User: A methionine sits in a loop of my target, the biotin carboxyl carrier protein of acetyl-CoA carboxylase from Lactobacillaceae. How does a 93-residue minibinder meet it?
Target: MELKDLDRLVEKYARQGYQQIRVKAGDLEIEVTKPALASETVTPVAATPASTVAETEDEVVTLPSPMVGVVHLAPDLKVGQSLTAGQELGQIESMKLFNPLVSPTDGTLTAVLVADDATVEYEQPLFTMRKDR
Starting binder: GMSMEEWMDEFLRLLEELLEELEENPEDAEELADYLDLEELKRFIRWFKRFRRDMREIKDPEERRRRREFMRNMKKNYGERFKDLLEFVKERR

Backbone model:
């Protein structure tokens, strides 16, 4: 069993789960994002009637990292934007694979607590949001 | 079929075996360096142990469901990869 067999296996898994290769060797940066893994089949369409009721004491919750790794924030993430359950906020890269970070509920993004490309730990706070009822 | 808890136990055993093989055989770790960082593997194992423990203790049904879904994705993304890596290392003996 040689390294070329390993390369074949890695290529197989890249095709299967399609993960972006990180190419951070030294100062070389690459803008490879867009694993098709996330909700490409789901355009989160805010349910029209559910989004209009602004209620009083909305609960602000912290969205922690589900794993250790490097966070890659969604490119157009803005504080104050509406979030739909399942909407991708970014990804956690670990062991050269990307894992989506998604909003658990409908609501509003209230803070981003980490920088893009930061190393994060398990359960480290990444975002805060205000939940819809 | 194998339950998620059974899979997680088996996956942890697989990860720990891979780590042991690479620590005992530095040449194999060097050959795999472009595909697998040994220190990153150690952190991954530590994380997995904590995540598995936390899943057993979660009481909120919605959070439990979300964590099970996350782990299902983890199984899909990582499960075969580490199995293949372990087989590669062991066949060199």
């Amino acid at each position: 069993m040689e390294l070329k067999d390993l390369d074949r296996l890695v290529e197989k898994y890249a095709r299967q789960g399609y993960q972006q290769i990180r190419v951070k060797a030294g100062d070389l940066e690459i803008e490879v994002t867009k694993p098709a893994l996330a909700s490409e089949t789901v355009t989160p369409v805010a349910a029209t009637p559910a989004s209009t009721v602004a209620e009083t004491e909305d609960e602000v919750v912290t969205l922690p990292s589900p794993m250790v790794g490097v966070v890659h924030l969604a490119p157009d993430l803005k504080v104050g934007q509406s979030l739909t359950a399942g909407q991708e906020l970014g990804q956690i890269e670990s062991m050269k694979l990307f894992n989506p970070l998604v909003s658990p509920t409908d609501g509003t993004l209230t803070a981003v607590l980490v920088a893009d490309d930061a190393t994060v730990e398990y359960e480290q706070p990444l975002f805060t949001m205000r939940k819809d009822r | 079929g194998m339950s998620m808890e059974e899979w997680m136990d088996e996956f942890l055993r697989l990860l720990e075996e891979l780590l042991e093989e690479l620590e005992e055989n530095p040449e194999d770790a060097e050959e795999l360096a472009d595909y697998l960082d040994l220190e990153e593997l150690k952190r991954f194992i530590r994380w997995f142990k904590r995540f598995r423990r936390d899943m057993r203790e979660i009481k909120d049904p919605e959070e439990r469901r979300r964590r099970r879904e996350f782990m299902r994705n983890m199984k899909k993304n990582y499960g075969e990869r580490f199995k293949d890596l372990l087989e590669f290392v062991k066949e060199r003996r």

Reply: That is target M95, surrounded by binder L36, E40, L41, F44, Y78 and F82. Nearby, binder W47 and F70 lie against target P66 and M67, while binder R50, F51, D54 and R67 gather at target Y122. All structures and binding outcomes here are computed, not measured.

User: Taking that binder as the reference, what happens with the replacements E31V, F51L, E80M and L85I?

Reply: The mutant ranks worse. V31 and M80 gain contacts with target L3 and Y13, I85 grazes target L6, and the pose shifts. L51 still meets target Y122, but leucine may fit that ring less well than phenylalanine does.

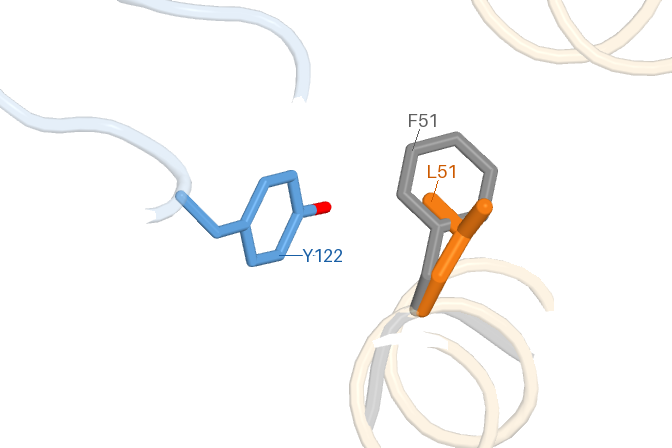
F51L beside target Y122, with the old binder overlaid on the new pose, the old side chain gray, the new orange and the target blue. Here and below, any dashes link polar atoms that lie close in one sampled model; the text follows the consensus of the predictions, so the two can differ.

User: What about Y78L with R92V?

Reply: Predicted affinity falls. In helix 4, Y78 hydrogen-bonds to target N99 and the S94 backbone while resting against S94, M95 and L97. Leucine lacks the ring and hydroxyl, and keeps only L97. Position 92 makes no lasting contact, so Y78L is the likelier cause.

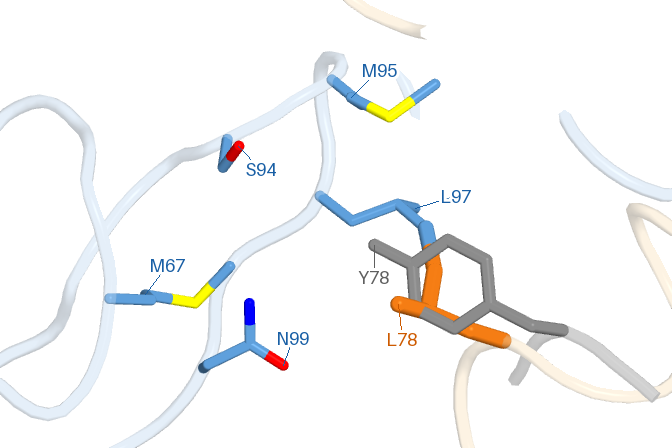
Y78L among target M67, S94, M95, L97 and N99.

User: And Y35I, D54E and Y78F?

Reply: The predicted effect is strongly negative, and no reliable complex emerges. Phenylalanine cannot form the hydrogen bonds of Y78. However, the mutant also alters D54, which hydrogen-bonds to target Y122, and Y35, which touches target L6 and V10, so the blame cannot be assigned.

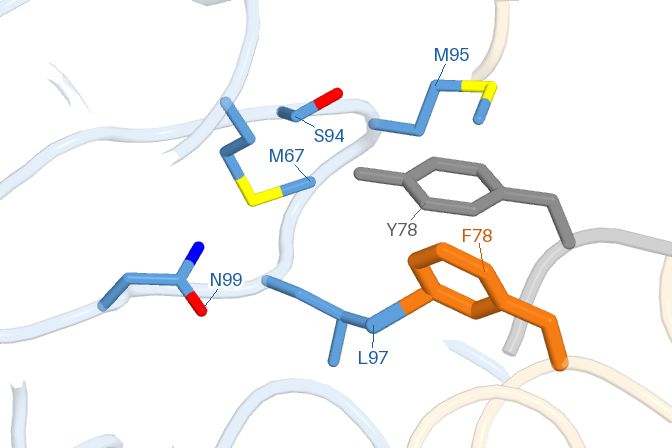
Y78F with target M67, S94, M95, L97 and N99.

User: How does a mutant with R66I, E80Q and R92N fare?

Reply: It ranks about the same, and the reference stays. Isoleucine rests on target P104 as arginine does, suggesting that this contact needs no charge. Positions 80 and 92 stay clear of the target. Binder Y35 loses target L6 and V10 as the pose moves, so those contacts may matter little.

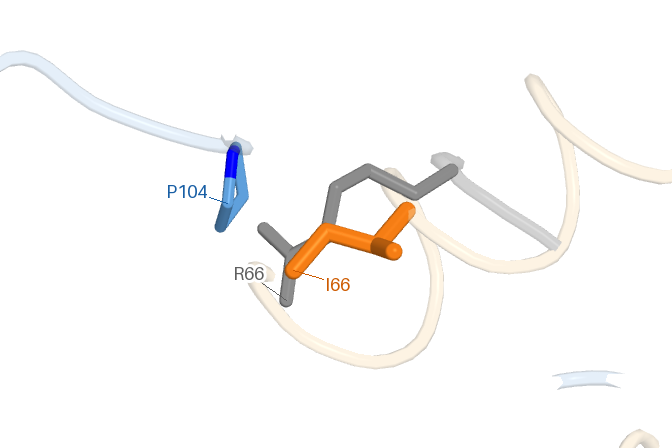
R66I next to target P104.

User: What do Y35E, F44Y, R67M and E91H do?

Reply: Together they are computed to be highly unfavorable, leaving the binder's placement uncertain. Methionine cannot reproduce the salt bridge from R67 to target E123 or its hydrogen bond to target Y122. F44Y also adds a hydroxyl to a ring lying against target M95. Either could hurt, and neither is separated from the replacements at 35 and 91.

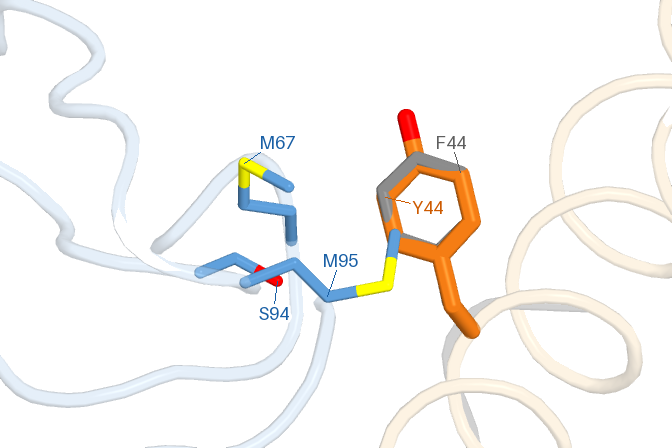
F44Y near target M67, S94 and M95.

User: Suppose F51L comes with E80Q and R92K.

Reply: Predicted affinity drops. L51 retains target Y122, but the pose moves and binder R81 loses its hydrogen bond to the target M95 backbone. Positions 80 and 92 make no stable contact and tolerate replacement in the R66I mutant, which points toward leucine at 51 as the problem.

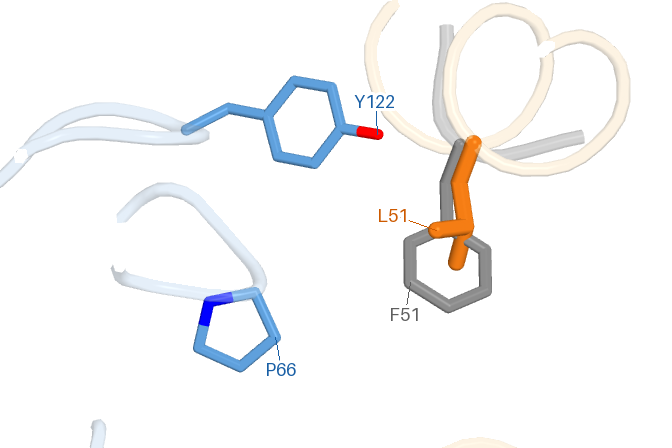
F51L beside target P66 and Y122.

User: What comes of E27Q, L36F and L41F?

Reply: The predicted effect is positive, and this mutant becomes the reference. Position 36, in a loop, and position 41, in helix 3, contact target M95 before and after, while 27 stays off the interface. Aromatic rings pair well with methionine's sulfur and may enclose it more fully, although neither phenylalanine is tested alone.

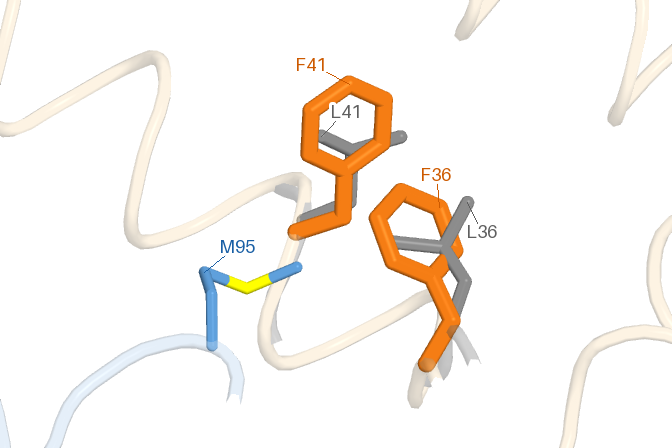
L36F and L41F around target M95.

User: From there, what about F36Y and F70Q?

Reply: The mutant ranks far worse and has no dependable pose. F70 covers target P66 and M67, a nonpolar patch that polar glutamine probably suits poorly. The hydroxyl added at 36, beside target M95, could contribute too.

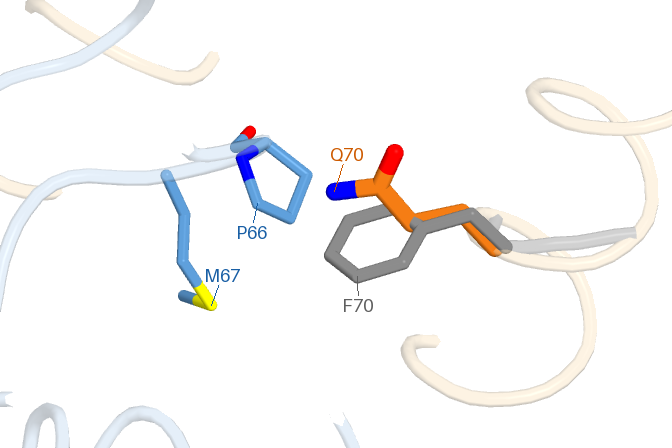
F70Q near target P66 and M67, with the mutant overlaid on the reference pose.

User: And L14V, F51Y, R52M and R66I?

Reply: Predicted affinity rises, so all four pass into the reference. Y51 keeps an aromatic ring against target Y122, I66 keeps target P104, and 14 and 52 have no steady contact. As the pose adjusts, binder F70 reaches target N99 and binder N77 hydrogen-bonds to the target F98 backbone, while Y78 loses some packing. The new contacts may explain the gain, but no single replacement can be credited.

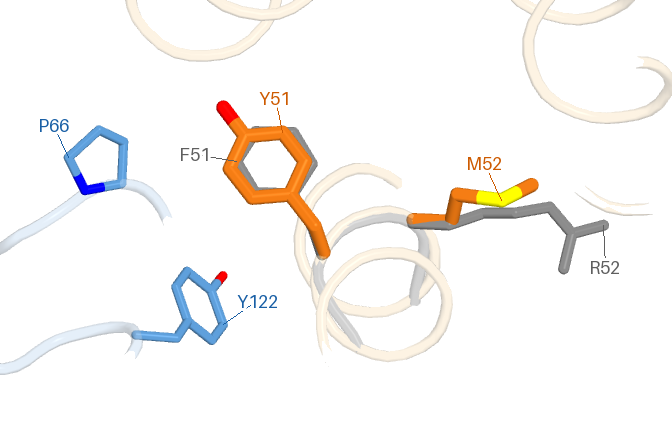
F51Y and R52M, shown with target P66 and Y122.

User: What is the effect of D34E with M74V?

Reply: The pair is computed to be favorable and is carried forward. The direct contacts do not explain why: position 34 trades a backbone hydrogen bond to target K96 for a faint touch, and 74 loses its slight contact with target M67 and N99. The benefit may be indirect, since binder N73 gains a hydrogen bond to target N99 and Y78 settles against target S94 again.

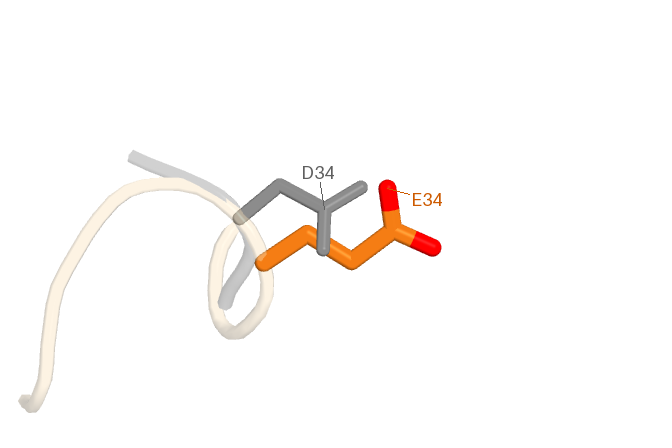
D34E, with the old binder overlaid on the new pose and no target residue near enough to draw.

User: How about F36Y, D37Y, F41V and Y51I?

Reply: Predicted affinity falls sharply. Y36 still contacts target M95, but the small V41 hardly reaches it, and binder E40 loses its hydrogen bond to that residue's backbone. I51 meets target Y122 without a ring, and 37 stays out of contact. Losing aromatic bulk at both patches is a plausible cause.

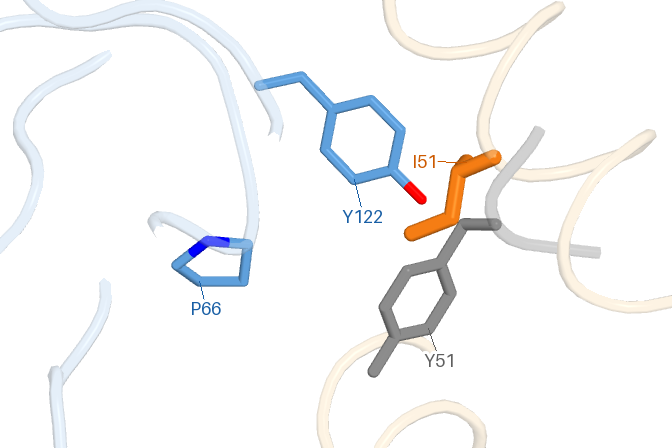
Y51I beside target P66 and Y122.

User: What happens with R46K, E57A and Y78E?

Reply: This mutant ranks much worse. Positions 46 and 57 make no lasting contact, whereas E78 keeps only target L97 and gives up the tyrosine's hydrogen bonds. The shifted pose also breaks the bond from binder N73 to target N99 and the salt bridge from binder E62 to target K131. A carboxylate seems a poor substitute for the ring in this partly nonpolar spot.

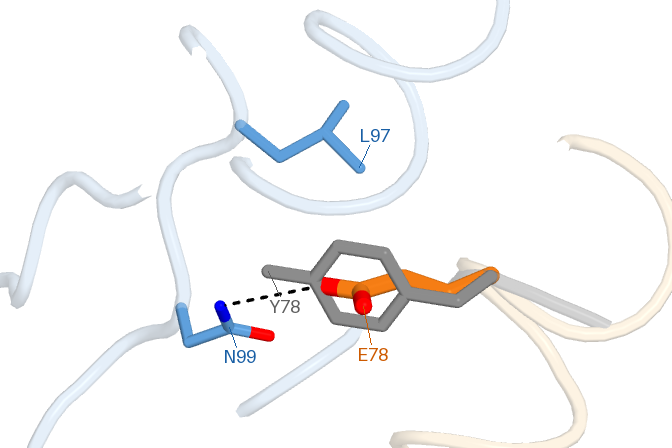
Y78E near target L97 and N99, with the old binder overlaid on the new pose.

User: And D37F, F41L, F44Q and Y51D?

Reply: They are computed to be very unfavorable, with no trustworthy arrangement of the complex. Rings disappear from 41 and 44, at target M95, and from 51, at target Y122. Leucine at 41 is compatible with the starting pose, so the polar replacements at 44 and 51 are stronger suspects.

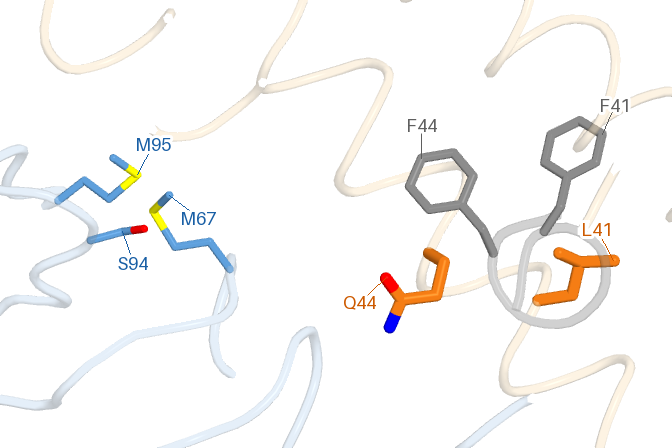
F44Q and F41L near target M67, S94 and M95.

User: What about E34W, F41I, Y51L and N77Y?

Reply: The predicted effect is large and negative. I41 and L51 only brush target M95 and Y122, and position 34 stays marginal at target K96. Y77 lies against target N99 and P100 but forfeits the asparagine's hydrogen bonds to N99 and the F98 backbone. Looser packing and lost polar contacts probably add up.

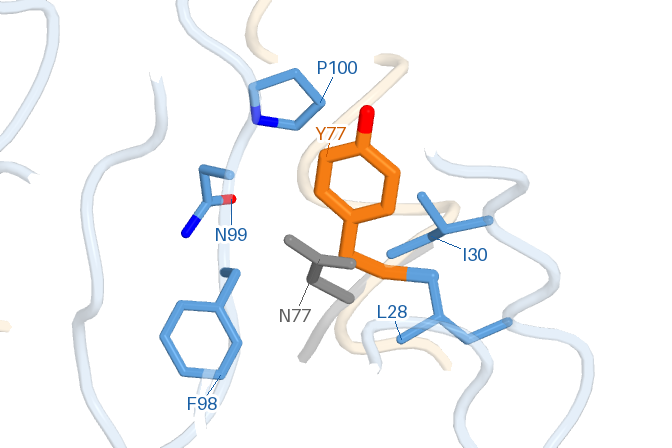
N77Y with target L28, I30, F98, N99 and P100, the old binder overlaid on the new pose.

User: How do E5R, F36V, Y78H and L85I compare with the reference?

Reply: Predicted affinity falls steeply. V36 scarcely touches target M95, and 5 and 85 have no stable contact. Histidine is aromatic and can hydrogen-bond, yet H78 keeps only target L97, perhaps because it lacks tyrosine's reach. Binder E62 and N73 also lose their links to target K131 and N99.

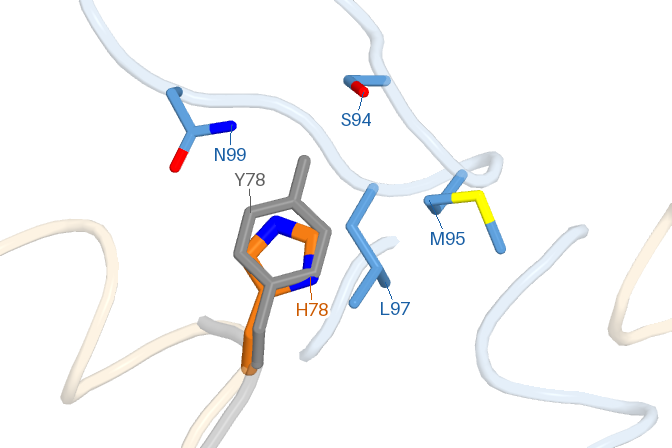
Y78H with target S94, M95, L97 and N99, the old binder overlaid on the new pose.

User: And E30L, F44Q and R46P?

Reply: The mutant ranks far worse, and its position on the target is unresolved. F44Q removes a ring that spans target M67 and M95. Positions 30 and 46 lie off the interface in the reference, but proline may disrupt helix 3, so glutamine need not be the only cause.

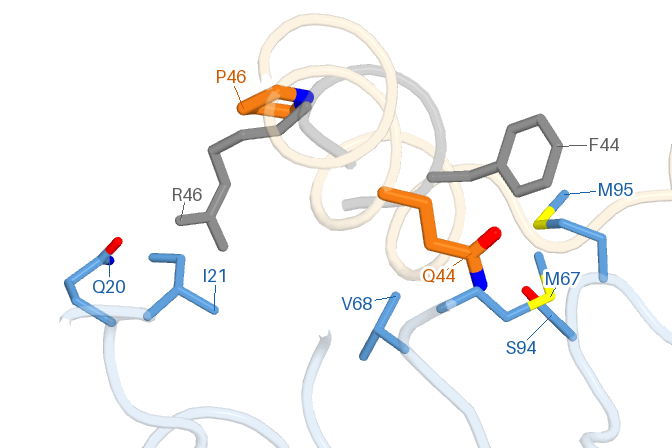
F44Q and R46P with target Q20, I21, M67, V68, S94 and M95, the mutant overlaid on the reference pose.

User: Which design comes out best overall?

Reply: The one carrying L14V, E27Q, D34E, L36F, L41F, F51Y, R52M, R66I and M74V. It ranks far better than the start, and its interface is predicted with confidence.
Final binder: GMSMEEWMDEFLRVLEELLEELEENPQDAEELAEYFDLEEFKRFIRWFKRYMRDMREIKDPEERRIRREFMRNVKKNYGERFKDLLEFVKERR

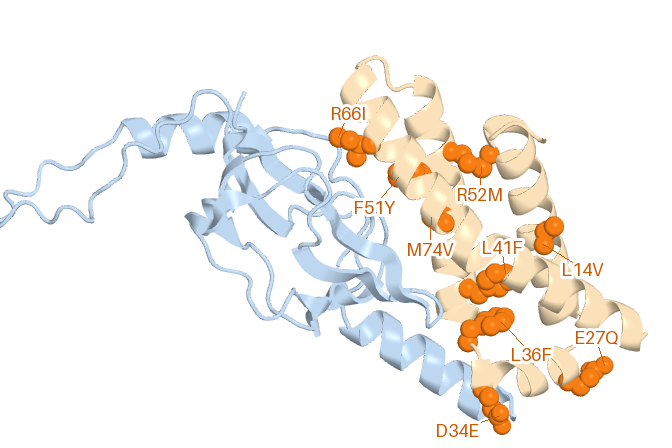
The final complex, with the target pale blue, the binder pale orange and side chains that differ from the start as orange spheres.

User: So what does this target want from a binder?

Reply: The predictions favor aromatic enclosure of target M95 by binder F36, F41, F44 and F82, with E40 hydrogen-bonding to its backbone. Binder W47 and F70 supply large rings over target P66 and M67. At target Y122, the favored design has a ring at binder position 51, with D54 and R67 providing hydrogen bonds and R67 pairing with target E123.

Along target S94 to N99, the predictions favor tyrosine at binder position 78, which combines packing with hydrogen bonds, supported by N73 and N77. Binder E62 adds a salt bridge to target K131, and position 66 accepts arginine or isoleucine against target P104.

They disfavor small branched side chains at 36 and 41, polar ones at 44 and 70, nonaromatic ones at 51, proline within helix 3, and every tested substitute for Y78. Since each mutant combines replacements, these preferences are inferences, best supported where the pattern recurs, as at 51 and 78.